# Nanobody variants against an Actinomycetes DUF7455 domain-containing protein

Target, the DUF7455 domain-containing protein: MNVSSVLNQSASQAVEPLNVADRCDLCGARAYMRAVLMNGPLLFCAHHGKANLEALRAQALRIDDFTDELD

Starting nanobody, numbered sequentially along the chain: QVQLQESGGGLVQPGGSLRLSCAASGFTSRIIEMYWVRQAPGEGREWVSVIRINRDSTYYADSVKGRFTIARDNVKNTLYLLMDSLKSDDTAVYYCAAFVYDPRTDLLSFHWGQGTQVTVSS

Predicted structure:
């Protein structure tokens, strides 16, 4: 039995895709990035998410980056 | 530039109450979230409570849930922590913090106050 399957339980939880109804918390454009903070997620368009990635990494528990979908 | 100033700390007996205040100034940025964080002697920092400004949603650490209340006065731009049923375990320096967005630069930044001491002792 592979011990890594136990360690992956948290990593497999609830990474929901973002869709057209998900809006950037800064500007209201379609969100392509989610920063999961202690008080829930903040959502960002590709512009604001990429511009602030370092600050978001410093504060977020997890970042879900879907900006590759813009291609 | 955003500046945060805490006040309202002091010495209180177990079971007592205090209200902490955090005045935010230097305001050209949009505040996304505000926080109370505490640090007991010899310990790391513990996130106590958070309020997300645009959704008016709140979070409390399990250790303070039901005893502490985070509140904000939008007119005064002041954050409060109402602490009831205080215990010796609540003794710590309490910091205010804010996560802010500056639309002129498109940048987010995180700011800390200097802290206010709360001591719960008989």

All structures and outcomes here are computed predictions, with no laboratory measurement behind them.

1. Carrying Arg30→Gly in CDR1, the binder forms a weaker predicted interaction with the target than the starting design does. Arg30 hydrogen-bonds to the backbone of target Asp25 and Leu26 and rests against Leu26. Glycine has no side chain and keeps none of these contacts, which may account for the loss, as may its added flexibility. The start remains the running best.

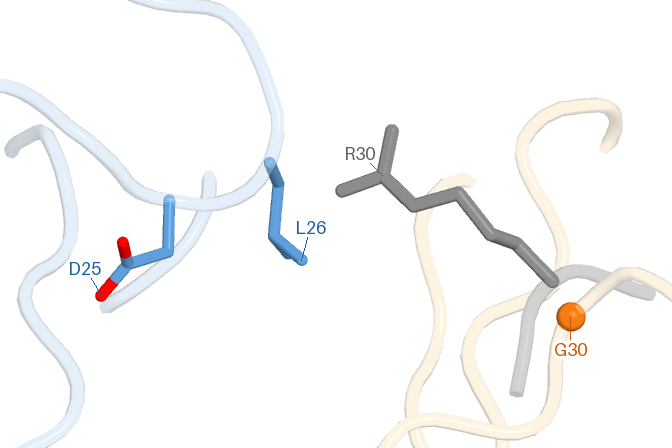
Arg30→Gly beside target Asp25 and Leu26, with the old side chain in gray, the new residue in orange and the target's residues in blue. Dashes in these pictures mark polar contacts in a single prediction; the discussion ignores those that don't recur across predictions.

2. Predicted engagement of the target wanes with Tyr35→Leu in CDR1. Tyrosine only grazes target Leu37, whereas leucine lies against target Asn39. Binder Glu33 and Trp47 gain contacts with the target's Met38–Asn39 loop, but binder Ile32 leaves target Leu42, and binder Arg52 and Ser57 lose hydrogen bonds to target Gly40 and Asn39, respectively. The rearrangement seems to cost more than it returns.

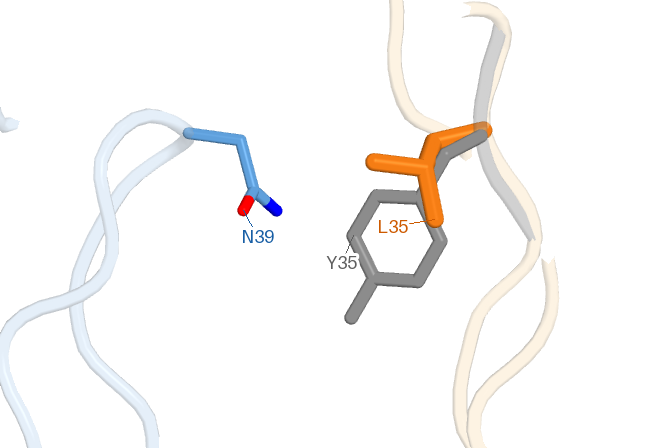
Tyr35→Leu near target Asn39, with the old binder laid onto the new pose.

3. For Tyr35→Ile, the result is a loss of predicted binding relative to the running best. Isoleucine hardly reaches target Asn39. Binder Glu33 and Asn54 gain hydrogen bonds, but Ser57 again loses its own, and binder Tyr59 and Phe99 come away from target Met38 and Leu56, respectively. The tyrosine ring may support its neighbours in a way that smaller aliphatic side chains cannot.

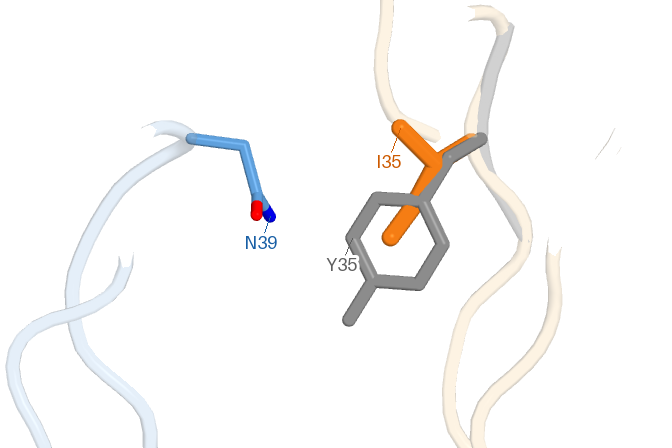
Tyr35→Ile near target Asn39, with the old binder laid onto the new pose.

4. With Tyr101→Phe in CDR3, the modelled interaction is stronger, and this variant becomes the running best. Both rings lie against target Leu26 and His48, but removing the hydroxyl removes a hydrogen bond to His48. Such a bond may not repay the cost of taking a hydroxyl out of water, though the contacts alone do not explain the gain.

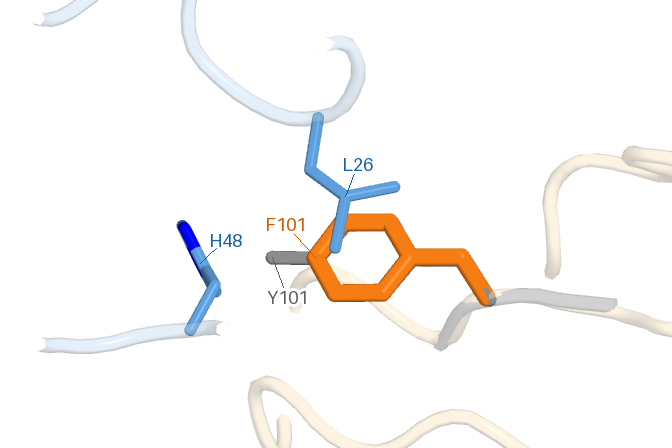
Tyr101→Phe beside target Leu26 and His48.

5. Computed engagement falls with Leu108→Val in CDR3, so leucine stays. Valine keeps contact with target Leu26 and Asn52, including the hydrogen bond from its backbone to Asn52, but no longer reaches target Phe44 or Leu56. The shorter side chain probably leaves this hydrophobic patch underfilled, and a new hydrogen bond from binder Asn54 to target Asp25 does not appear to compensate.

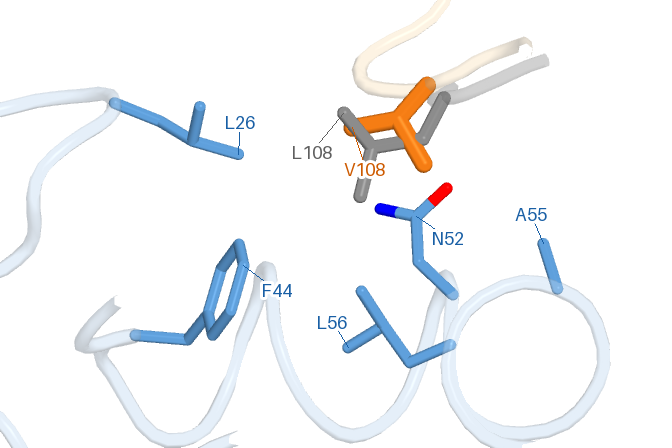
Leu108→Val among target Leu26, Phe44, Asn52, Ala55 and Leu56.

6. For Thr58→Gly in CDR2, predicted binding is at parity with the running best, and the edit is not kept. Threonine only brushes target Asn39 and glycine makes no lasting contact, so there seems little to lose.

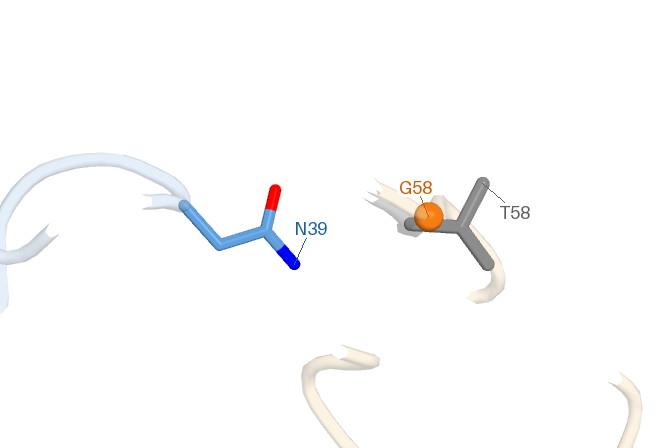
Thr58→Gly near target Asn39.

7. Carrying Asp56→Gly in CDR2, the binder has a stronger predicted interaction, and the edit joins Phe101 in the running best. Neither residue holds a contact with the target, so the contacts offer no explanation. Glycine may ease a turn in the loop, or removing a negative charge may help.

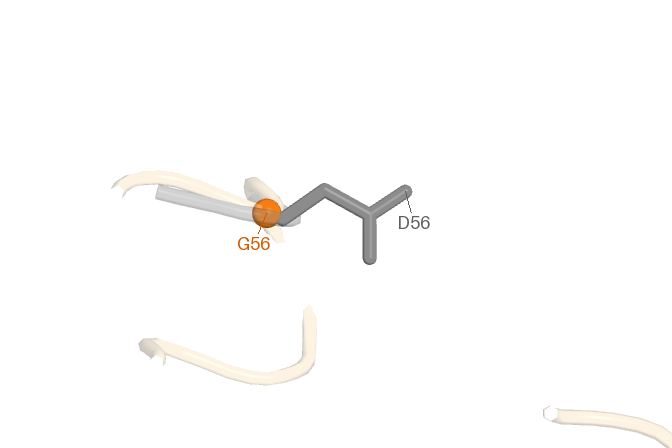
Asp56→Gly, with no target residue close enough to be drawn.

8. Modelled engagement persists about unchanged with Phe110→Leu in CDR3, and the running best keeps phenylalanine. The ring sits against Gln59 in a target helix, which leucine only skims. New hydrogen bonds from binder Tyr35 to target Gln59 and from binder Arg52 to the backbone of target Asn39 may offset the reduced packing.

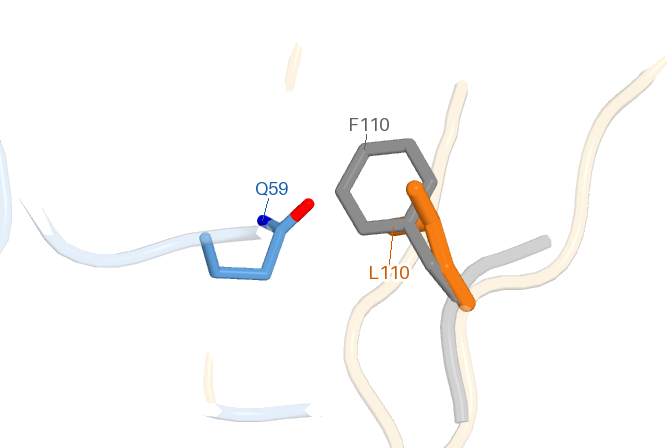
Phe110→Leu beside target Gln59.

9. For Glu33→Asn in CDR1, the result is a gain in predicted binding, and the edit is carried forward with Gly56 and Phe101. Glutamate has only glancing contact with target Leu37 and Asn39, whereas asparagine hydrogen-bonds to Asn39. Binder Arg52 and Ser57 also gain hydrogen bonds to that residue, and binder Tyr35 settles against target Met38. A short, neutral amide probably suits this uncharged loop better than a longer carboxylate.

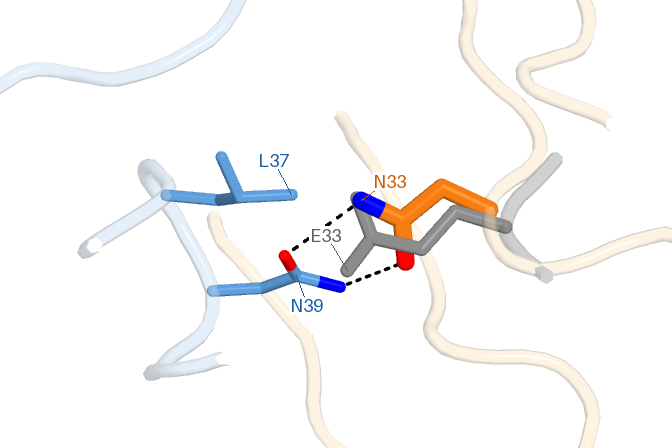
Glu33→Asn beside target Leu37 and Asn39.

10. With Phe110→Lys, the predicted interaction is far weaker than that of the running best. Lysine trades packing against target Gln59 for a hydrogen bond to it, and the binder shifts position. Binder Ile32 and Trp47 gain contacts, but binder Arg30 and Asn33 lose hydrogen bonds to target Asp25 and Asn39, respectively, and binder Tyr35 leaves target Met38. A charged side chain here appears to unsettle the wider interface.

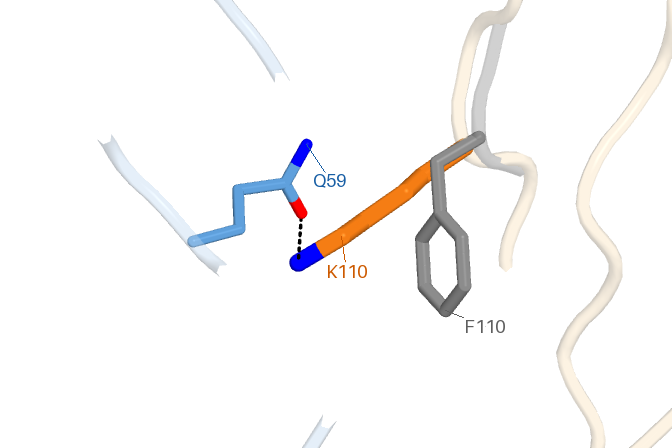
Phe110→Lys beside target Gln59, with the old binder laid onto the new pose.

11. Predicted engagement drops sharply when Tyr35→Leu is made in the current running best. Tyr35 now rests against target Met38, so it may matter more than it does in round 2. The variant cannot be placed reliably on the target, which leaves its contacts unknown.

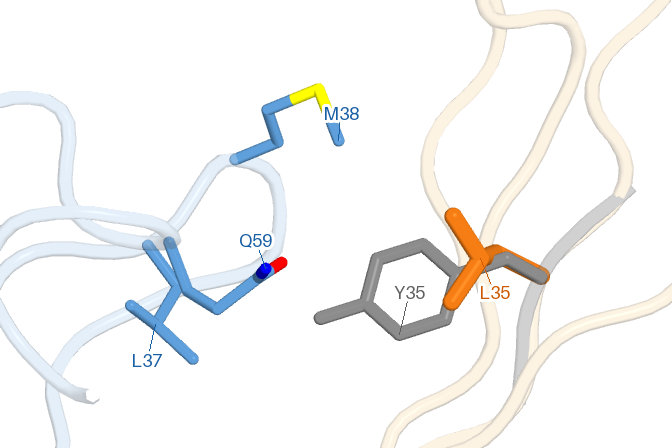
Tyr35→Leu near target Leu37, Met38 and Gln59, with the variant laid onto the earlier design's pose.

12. For Asp106→Ser in CDR3, computed binding is about level with the running best, which retains aspartate. Serine gives up hydrogen bonds to target His47 and His48 and the packing against His48, while its backbone still bonds to target Asn52. The histidine contacts apparently add little, perhaps because water can satisfy the same groups.

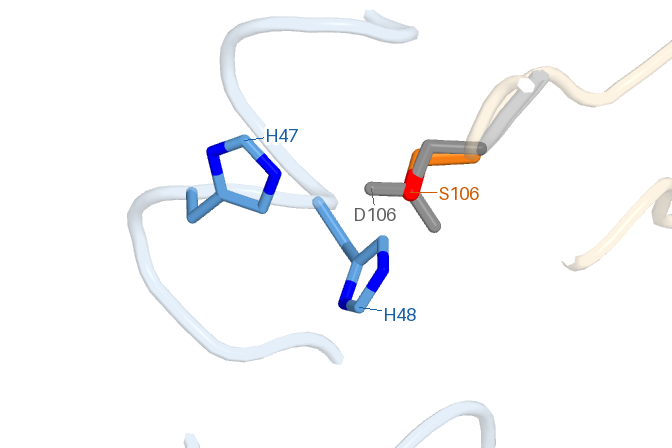
Asp106→Ser near target His47 and His48.

13. Carrying Phe101→Tyr, the binder forms a predicted interaction that roughly matches that of the running best, so phenylalanine stays. The hydrogen bond to target His48 returns, and the ring still lies against target Leu26 and His48. The advantage of phenylalanine in round 4 may therefore depend on the rest of the sequence, but the hydroxyl brings no benefit in either round.

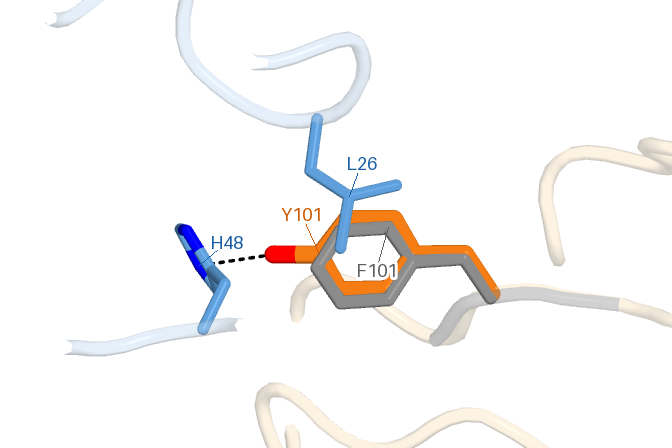
Phe101→Tyr beside target Leu26 and His48, with the old binder laid onto the new pose.

14. Modelled engagement holds about steady with Ser57→Lys in CDR2, which is not carried forward. Lysine loses serine's hydrogen bond to the backbone of target Asn39 but lies against that residue instead. The bond from the binder's own backbone survives, which may explain why so different a side chain is tolerated.

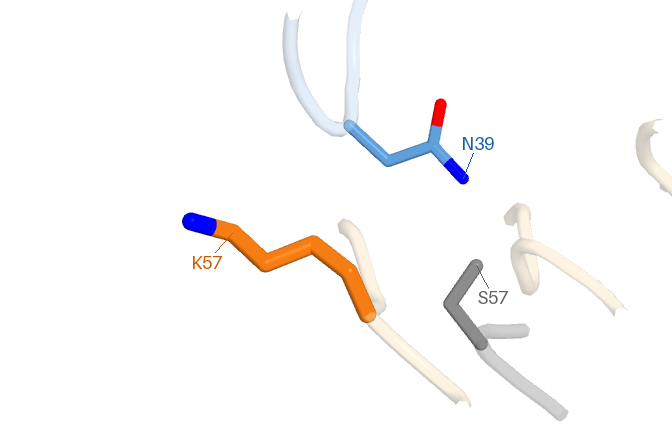
Ser57→Lys beside target Asn39.

15. For Asn33→Ala, the result is a large loss of predicted binding. Alanine cannot make asparagine's hydrogen bond to target Asn39 and only grazes target Leu42. The binder shifts: its Arg52 and Arg30 lose bonds to target Asn39 and Asp25, respectively, and its Ile32 moves from target Leu42 to Leu26. New contacts from binder Asn54 and Tyr59 do not rescue it, suggesting that the amide helps hold the interface in register.

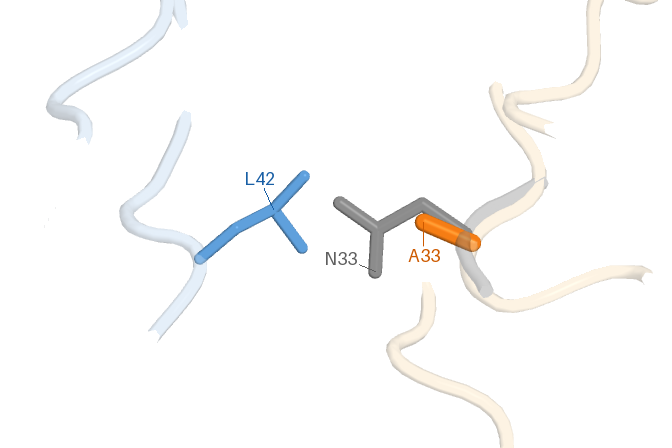
Asn33→Ala near target Leu42, with the old binder laid onto the new pose.

16. With Phe110→Asn, the computed interaction is far weaker. Like lysine, asparagine hydrogen-bonds to target Gln59 in place of packing against it. Binder Tyr35 and Phe99 also lose contact with target Met38 and Leu37, respectively. Since leucine is tolerated and both polar residues are costly, the position seems to need hydrophobic bulk.

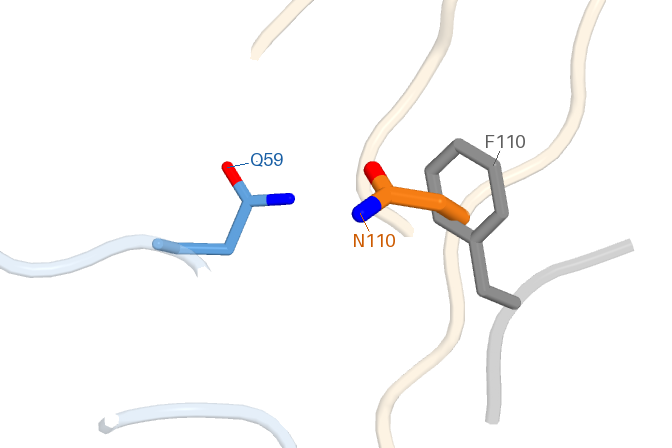
Phe110→Asn beside target Gln59.

17. Predicted engagement is essentially unchanged by Thr58→Arg, and threonine stays. Both side chains make only marginal contact with target Asn39. With glycine also tolerated, the position appears peripheral.

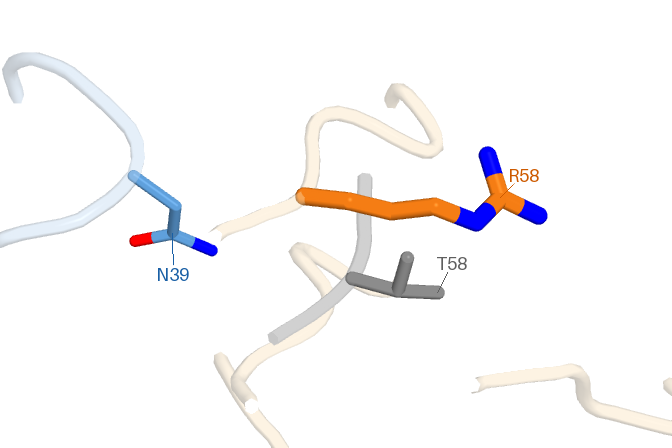
Thr58→Arg near target Asn39.

18. For Arg30→Val, modelled binding is on a par with the running best, which keeps arginine. Valine loses the hydrogen bond to the backbone of target Asp25 and the contact with target Leu26, and binder Leu108 also leaves Leu26. Arginine's contacts thus look dispensable here, so the loss in round 1 may reflect glycine's flexibility or the different surrounding sequence.

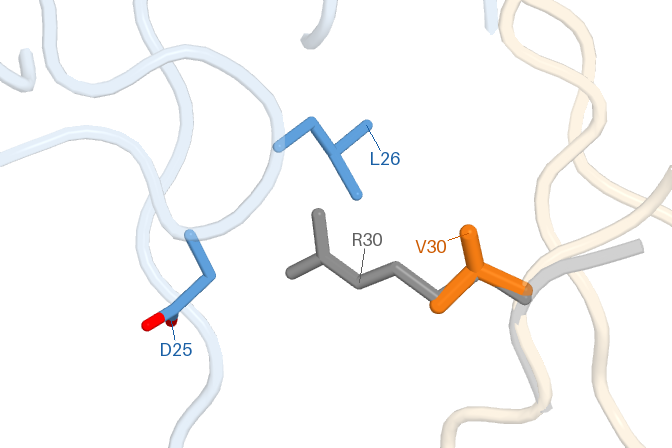
Arg30→Val near target Asp25 and Leu26.

The best design overall carries Glu33→Asn, Asp56→Gly and Tyr101→Phe. It ranks far above the start in predicted binding, and its interface is modelled with confidence.

Final sequence: QVQLQESGGGLVQPGGSLRLSCAASGFTSRIINMYWVRQAPGEGREWVSVIRINRGSTYYADSVKGRFTIARDNVKNTLYLLMDSLKSDDTAVYYCAAFVFDPRTDLLSFHWGQGTQVTVSS

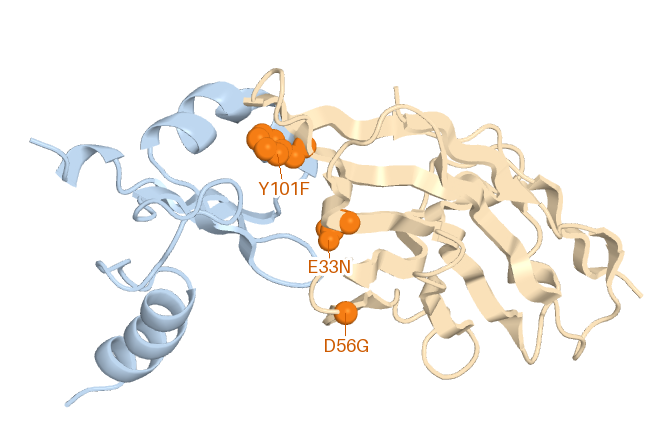
The whole final complex, with the target in pale blue, the binder in pale orange and the side chains that differ from the start as orange spheres.

The predictions favor a binder that combines hydrogen bonds around target Asn39 with hydrophobic cover of the nearby surface. At the target's Met38–Asn39 loop, they favor a short, neutral amide at binder position 33 and tyrosine at 35, alongside contacts from the unedited Arg52. In CDR3, they favor an aromatic ring at 101 against target Leu26 and His48, leucine at 108 to reach target Phe44 and Leu56, and phenylalanine or leucine at 110 beside target Gln59. Glycine is preferred at binder position 56 despite making no steady contact.

Binder positions 57, 58 and 106 tolerate the replacements tried, and position 30 accepts valine. The predictions argue against glycine at binder position 30, alanine at 33, leucine or isoleucine at 35, valine at 108 and polar side chains at 110, where a new hydrogen bond does not appear to replace hydrophobic bulk.